# Mutating a minibinder against an Actinomycetota chorismate dehydratase

One arginine stood out in this site on chorismate dehydratase from Actinomycetota. It projected from a target helix toward a leucine, an asparagine, a glutamate and another arginine of the starting design, a 64-residue minibinder. All structures and binding outcomes described here were predicted by computation, and none came from an experiment.

Target sequence: MRLGRISYVNMAPVFHRLEYDVEEITGVPTALNRMLLDGQIDVAPISSIEYARNADHLRLLPRLCVSSEGAVDSIQLVTRLPLGRVRSVAVTPESATSVVLTKVLLPGAEIRPFEQDADARLLIGDAALKSAFEDPTPHHDLGRLWLERTGLPMVFAVWAAPEPVVEGLSDLEHALVASVRLARSEPEKLAYEASARYGYPAGFLARYFEKLRYSFGPRERAGLYTFLEMARDVGELHHVPELRFARDLRVPLS

Starting binder sequence: SIEWEDLGLEVEDPEIEKELKKIFEKIKKQFGGILSKDSFKQLFNLNKDEYVNGDYTVEEIFAR

In silico complex, binder last:
């Protein structure tokens, strides 16, 4: 089974002690989205907006997403201006969901390529984490802003598989959930190992990992639907799709 | 506000209807002032289907 792995440190808890035979294929969210849709990988975490745009061809793992309820640290709007005065944002192309979230939270702001001057810059992933650690310029965490606006978790990514769904996906989901559970039970070991792999101080990573959530319960599902409606309202999504789980296809009667 | 009747469900088994009403009331209590009617119905149907298919109890759905 070919399993996509987002190259950012936020995947460390999910892969901590994954006990399932997989070929890991590492990439940034946009590359994994393309590979999943092209049939080059069997299952991956993909951005919430890319899932929504392609939902007719994808099934979700029902137990997993990538979310925060509040600050996420890895999605930062960096500006010296008060947010109400921000009229332009330079964005990286690495995560479509982070760009859409920026439009939802700052609907009057013009989105620009990352290389251009703008009132604010959107940093994601490891660049955001490094910037929050090293740069004294004011940072606005988009996970925090989302919670302030909606009272709901922000779902940044979902776990998706293309149709037809491969065999063993339910067993892989079980293994992923068990890996996250183990990571949560040994947060210091997780943080030290991730520190060695990704180059951040272990104390910093321990605090960062406490902010992340991976379960896909009713609160996360409510947050996802709210995000997708707001994405539609700002013109980034044509319609809000019906969510469809892989399990409906996986369990034949015998 | 959305009410049980707005879902348009006809449930023949009274024990199943009782459990589905628990799902409805939990969603309404937590999200009824936040979600649109369409999102409420979609969230309800997603959780209802997991219960009806026998995948999770109501308690397991909301413990996640």
């Amino acid at each position: 089974m070919r399993l996509g792995r987002i190259s950012y440190v936020n995947m460390a808890p999910v892969f901590h002690r994954l006990e399932y035979d997989v070929e890991e294929i590492t990439g940034v969210p946009t590359a994994l989205n393309r590979m999943l849709l092209d049939g080059q990988i069997d299952v991956a975490p993909i951005s919430s907006i890319e899932y929504a745009r392609n939902a007719d061809h994808l099934r979700l793992l029902p137990r997993l997403c990538v979310s925060s309820e509040g600050a996420v640290d890895s999605i930062q709007l960096v500006t010296r201006l008060p947010l109400g005065r921000v009229r332009s944002v330079a964005v990286t192309p690495e995560s479509a969901t982070s760009v859409v979230l920026t439009k939802v939270l700052l609907p009057g702001a013009e989105i620009r390529p990352f290389e251009q001057d703008a009132d604010a810059r959107l940093l994601i992933g490891d660049a955001a984490l490094k910037s929050a650690f090293e740069d004294p310029t004011p940072h606005h965490d988009l996970g925090r802003l989302w919670l302030e606006r909606t009272g709901l978790p922000m779902v940044f990514a979902v776990w998706a598989a293309p149709e037809p769904v491969v065999e063993g996906l339910s067993d892989l989901e079980h293994a992923l959930v068990a890996s996250v559970r183990l990571a949560r039970s040994e947060p210091e070991k997780l943080a030290y190992e991730a520190s060695a792999r990704y180059g951040y101080p272990a104390g910093f990573l321990a605090r960062y990992f406490e902010k992340l959530r991976y379960s896909f319960g009713p609160r996360e599902r409510a947050g996802l639907y709210t995000f997708l409606e707001m994405a539609r309202d700002v013109g980034e999504l044509h319609h809000v799709p019906e969510l469809r789980f892989a399990r409906d296809l996986r369990v034949p009667l015998s | 506000s959305i009410e049980w009747e707005d879902l348009g469900l006809e449930v023949e088994d009274p024990e199943i209807e009782k459990e589905l009403k628990k799902i409805f009331e939990k969603i309404k209590k937590q999200f009824g002032g936040i979600l649109s009617k369409d999102s409420f119905k979609q969230l309800f149907n997603l959780n209802k289907d997991e219960y009806v298919n026998g995948d999770y109890t109501v308690e397991e759905i909301f413990a996640r």

That arginine, R221, shared its helix with target residues P218, R219, A222, Y225, T226 and E229, while target loops supplied L152, L243, F245 and R247. The binder met this surface mainly with its second helix, helped by its loops, F31 in its first helix and F62 in its third. Every mutation below was in the binder, and each variant was built on and compared with the current lead, the best design up to that point.

Variant 1. N47L replaced an asparagine in the binder's second helix that had hydrogen-bonded to target R221. Predicted affinity was higher, and this variant became the current lead. The leucine packed against target P218 and R221. A proline ring and the carbon stem of an arginine both offer nonpolar surface, so covering them was probably worth more than the hydrogen bond.

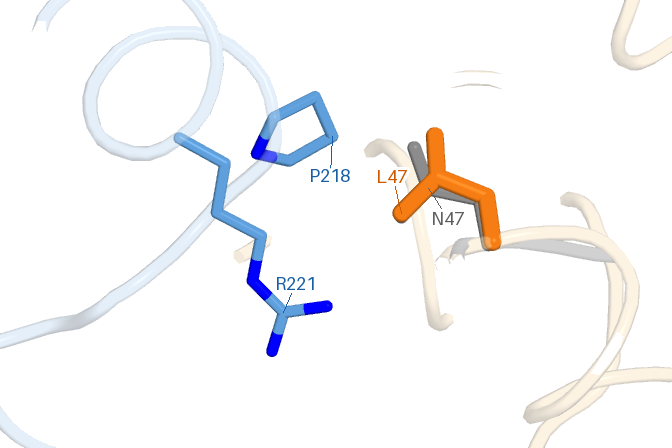
N47L beside target P218 and R221, with the old side chain in gray, the new one in orange and the target's residues in blue. Throughout, dashed lines are the polar contacts of just the one model drawn; the description keeps to bonds found in a majority of the models.

Variant 2. L43F/N53A changed two positions in the second helix: L43 had rested against target R221, A222 and Y225, whereas N53 had no lasting contact. The predicted effect was strongly negative. The model could not place the binder with confidence. A phenyl ring may have been too bulky for the leucine's space, although a contribution from N53A could not be excluded.

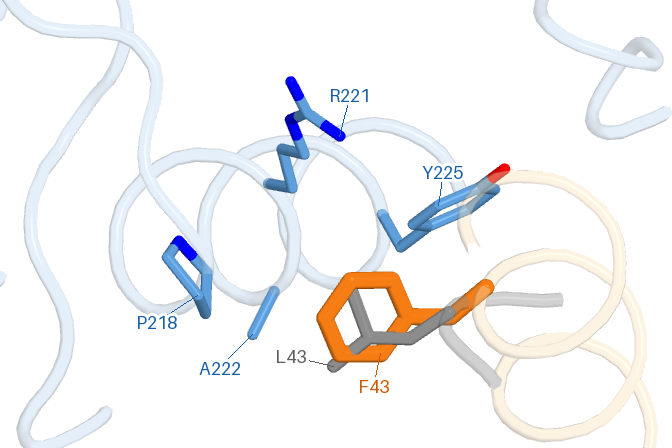
L43F with target P218, R221, A222 and Y225.

Variant 3. S39D/L47F, also in the second helix, altered the serine that hydrogen-bonded to target E229 and the leucine lying against target P218 and R221. By the model, this variant was far less likely to bind. No reliable binding geometry emerged. Aspartate would put a negative charge beside E229, making repulsion a plausible cause, but the larger ring at position 47 might also have fitted poorly.

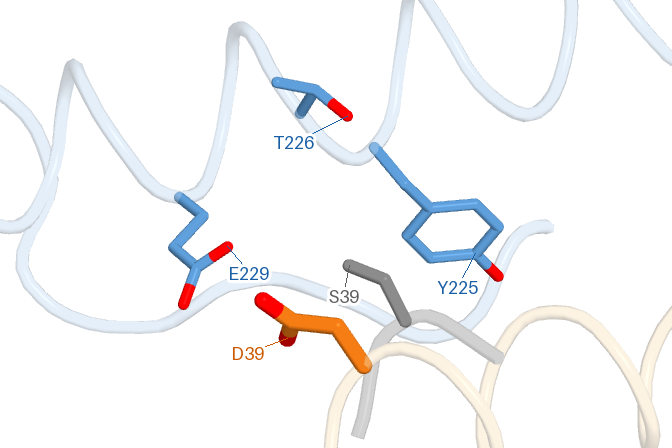
S39D with target Y225, T226 and E229.

Variant 4. Q30R/L35H exchanged a first-helix glutamine that only grazed target R219 and a loop leucine that sat against target A222. Predicted affinity was much lower. The complex was too uncertain for new contacts to be read. A polar histidine may have been a poor partner for the alanine's methyl group, and the new arginine may have been repelled by R219.

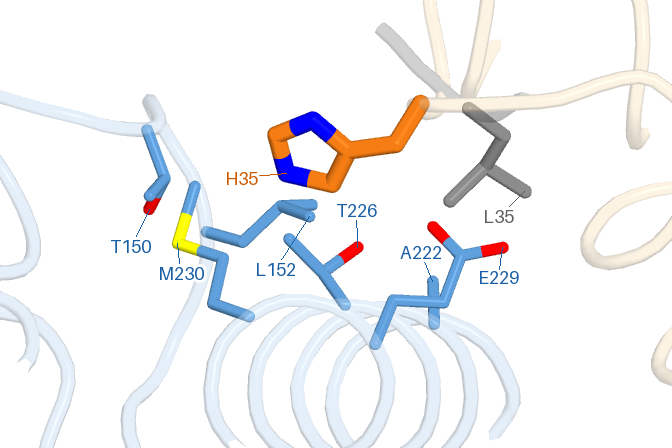
L35H, with the variant superimposed on the earlier design's pose, among target residues including L152, A222, T226 and E229.

Variant 5. E10D/I27M involved a loop glutamate and a first-helix isoleucine, neither in steady contact with the target. The predicted effect was positive, and both mutations joined N47L in the current lead. The new residues made no steady contact either, so the interface did not explain the gain, and neither mutation could be credited alone.

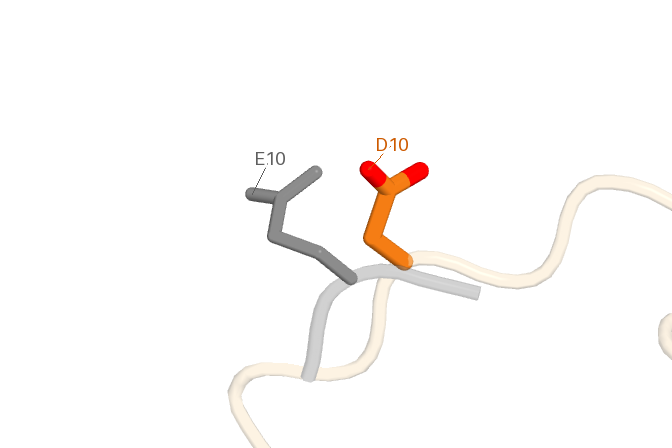
E10D, with no target residue near enough to be drawn.

Variant 6. L35W/D55K changed two loop residues, the leucine against target A222 and an aspartate that, in the current lead, lay against target R250. The model made binding far less likely. It gave no trustworthy placement of the binder. Tryptophan could have crowded the target helix, while lysine would bring positive charge toward an arginine-rich stretch of the target. Either might have been enough.

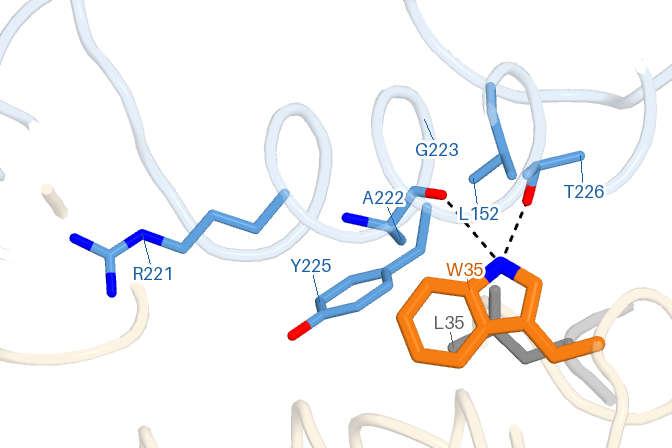
L35W among target residues including L152, A222, Y225 and T226.

Variant 7. L47R/R64K replaced the leucine on target P218 and the binder's last residue, an arginine close to the like charge of target R221. The result was a much lower predicted affinity. The binder's position was left unresolved. Since R64K preserved the charge, the likelier cause was L47R, which would trade nonpolar packing for another positive charge near R221, but neither mutation was tried alone.

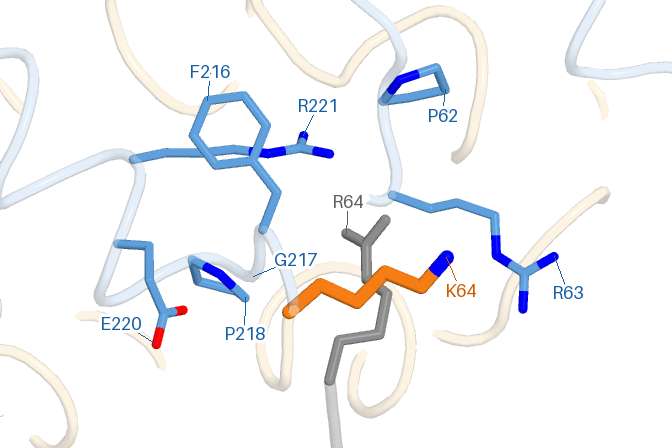
R64K, with the variant superimposed on the earlier design's pose, near target residues including G217, P218, E220 and R221.

Variant 8. S36A/I61T changed a loop serine that hydrogen-bonded to target E229 and a third-helix isoleucine that brushed target P218. This variant was more likely to bind, by the model, and both mutations were carried into the current lead. A36 hydrogen-bonded to E229 through its backbone, and T61 still only brushed P218. Nearby, binder I34 gained packing against target T226, and binder L35 against target Y225. The loop may have settled more closely onto the target helix, although the share owed to each mutation remained unknown.

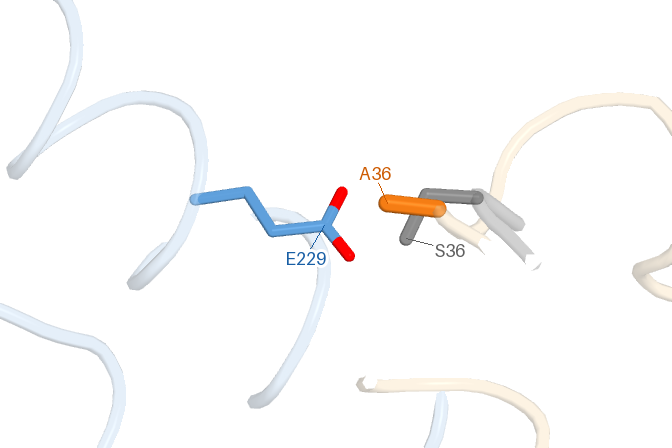
S36A beside target E229.

Variant 9. L35V/D55W replaced the loop leucine, now touching target A222 and Y225, and the aspartate, now in a salt bridge with target R247. The predicted effect was large and negative. W55 lay against target R247, L249 and L253 and hydrogen-bonded to the backbone of target V251. However, V35 made only glancing contact with target L152, A222, T226 and E229, and binder I34 lost its packing on T226. The tryptophan's new contacts apparently could not make up for the looser loop, the lost salt bridge, or both.

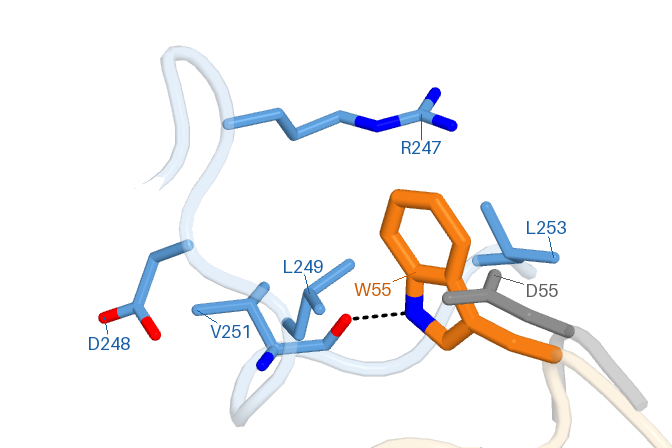
D55W with target R247, D248, L249, V251 and L253.

Variant 10. E50V substituted a second-helix glutamate that formed a salt bridge with target R221. Predicted affinity came out far lower. The valine found no steady partner, and binder F31 lost its packing on target P218. Binder R64 also ceased to sit near R221, but easing that like-charge approach did not compensate. As a single mutation, this pointed directly to E50, whose salt bridge probably helped hold the binder in register.

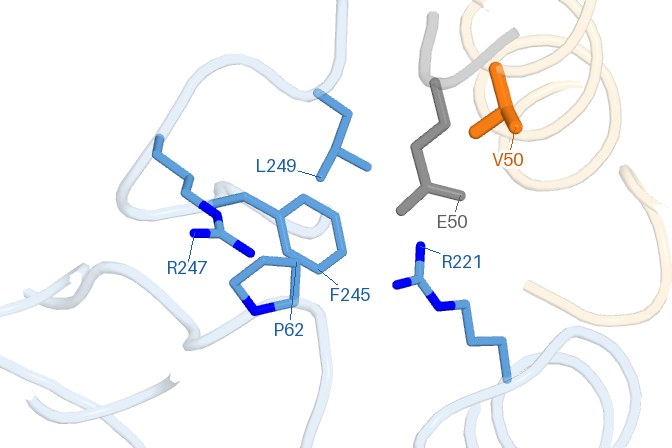
E50V with target residues including R221, F245 and R247.

Variant 11. L43K put lysine in place of the second-helix leucine nestled among target R221, A222 and Y225. By the model, binding became much less likely. No dependable arrangement of the complex was found. Lysine would have to bury a charge in a largely nonpolar patch next to the positive R221. Together with the variant containing L43F, this suggested that both the leucine's shape and its hydrophobicity mattered.

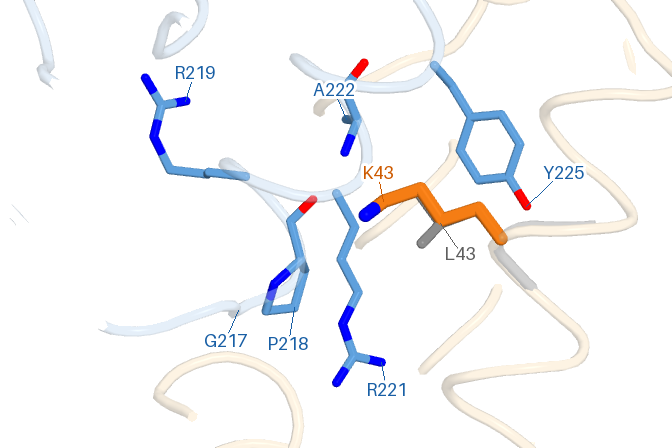
L43K, with the variant superimposed on the earlier design's pose, near target residues including R221, A222 and Y225.

Variant 12. L35A/L47Y shortened the leucine on target A222 and Y225 and enlarged the one on target P218. The pair had a strongly negative predicted effect. The model did not settle on a binding mode. Alanine probably left a gap against the target helix, and tyrosine may have been too large beside the proline, but the two effects could not be separated.

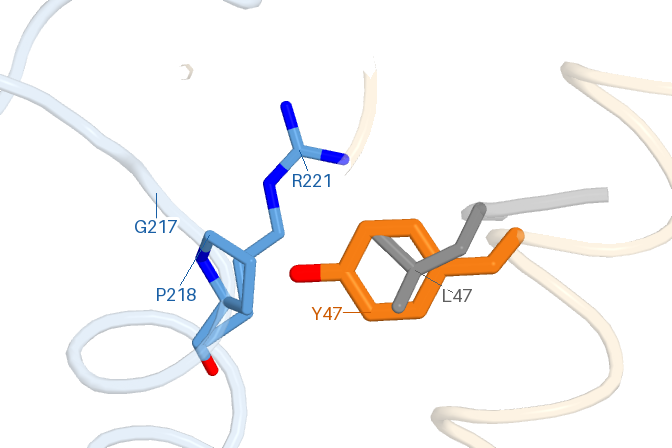
L47Y with target G217, P218 and R221.

Variant 13. L35F changed only the loop leucine that contacted target A222 and Y225. Predicted affinity was far below that of the current lead. The binder could not be positioned reliably. Because phenylalanine is also hydrophobic, nonpolar character alone seemed insufficient. Variants with smaller, larger or more polar residues here had all fared badly, which suggested a need for leucine's particular size and shape, though only this variant isolated the position.

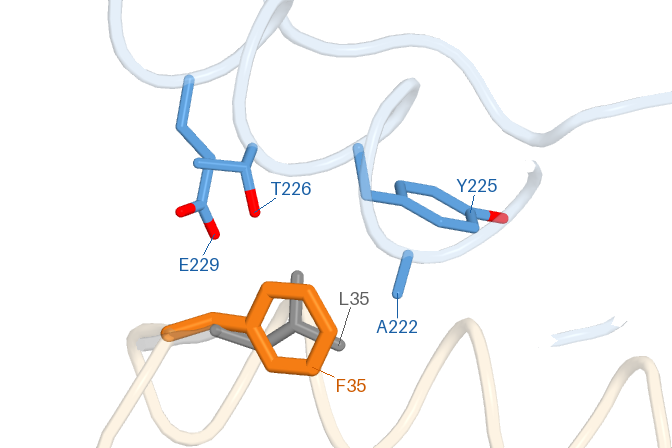
L35F with target A222, Y225, T226 and E229.

Variant 14. S39H/E50D altered the serine that touched target Y225 and hydrogen-bonded to target E229, along with the glutamate paired with target R221. The model rated this variant much less likely to bind. D50 kept the salt bridge, and H39 packed against target Y225, E229 and V240 without the serine's hydrogen bond. In the binder's loop, I34 lost its packing on target T226, L35 its packing on Y225, and A36 its backbone bond to E229. The histidine may have wedged the loop away, although the shorter D50 could also have shifted the binder.

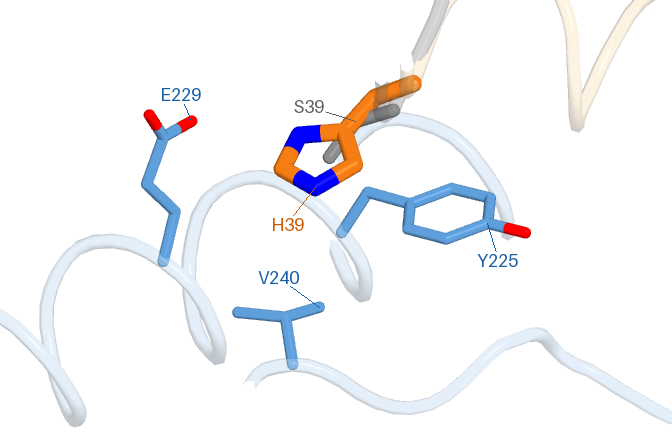
S39H with target Y225, E229 and V240.

Variant 15. S39I by itself replaced that same serine next to target Y225 and E229. Its predicted effect was sharply negative. The binder adopted a different pose, with I39 against target P218, R221, A222 and Y225. Isoleucine's side chain cannot hydrogen-bond to glutamate, and its bulk and preference for nonpolar surface probably displaced the earlier arrangement.

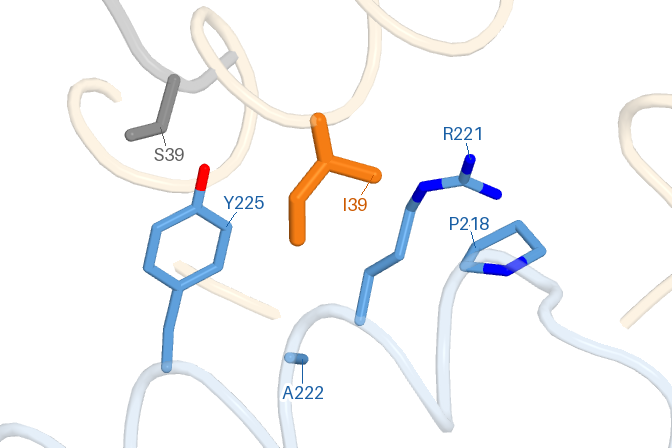
S39I, with the old binder superimposed on the new pose, beside target P218, R221, A222 and Y225.

Variant 16. A36P/S39T changed the loop alanine whose backbone bonded to target E229 and the serine that contacted both E229 and target Y225. Predicted affinity was much lower. T39 hydrogen-bonded to E229 and packed against it, but P36 had no steady contact. Binder I34 lost its packing on target T226, and binder L35 and L43 both lost theirs on Y225. Proline has no backbone NH to donate, which probably cost the loop its anchor, and threonine's extra methyl group may have added crowding.

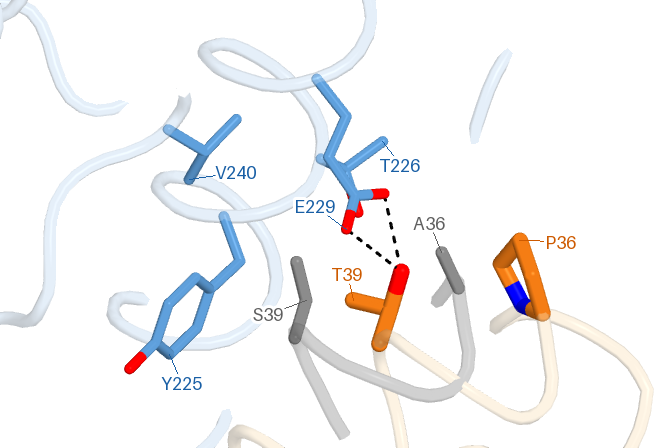
S39T and A36P with target Y225, T226, E229 and V240.

The best design overall was variant 8, which carried E10D/I27M/S36A/N47L/I61T. Its predicted affinity was much higher than that of the starting design, and its interface was modelled with confidence.

Final binder sequence: SIEWEDLGLDVEDPEIEKELKKIFEKMKKQFGGILAKDSFKQLFNLLKDEYVNGDYTVEETFAR

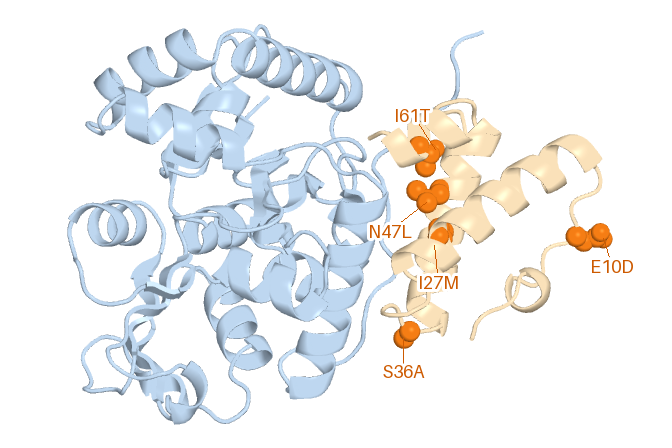
The whole final complex, with the target in pale blue, the binder in pale orange and the side chains that differ from the start as orange spheres.

For this target, the predictions favored a binder that covered the helix from P218 to E229 with closely fitting aliphatic side chains. Leucine was preferred at binder position 35, against target A222 and Y225, at position 43, against target R221, A222 and Y225, and at position 47, against target P218. Binder F31, I34, Q42, L46 and F62 extended the interface but were never mutated, so their preferences remained unknown.

Around that core, the predictions favored specific polar partners: a small serine at binder position 39 and an available backbone NH at position 36 for target E229, and a glutamate at position 50 for target R221. Binder D55 paired with target R247, though its contribution was never isolated. Single mutations argued most clearly against phenylalanine at 35, isoleucine at 39, lysine at 43 and valine at 50. Paired mutations argued more tentatively against other replacements at 35 and 39, proline at 36, aromatic residues at 43 or 47, and positive charge at 47 or 55.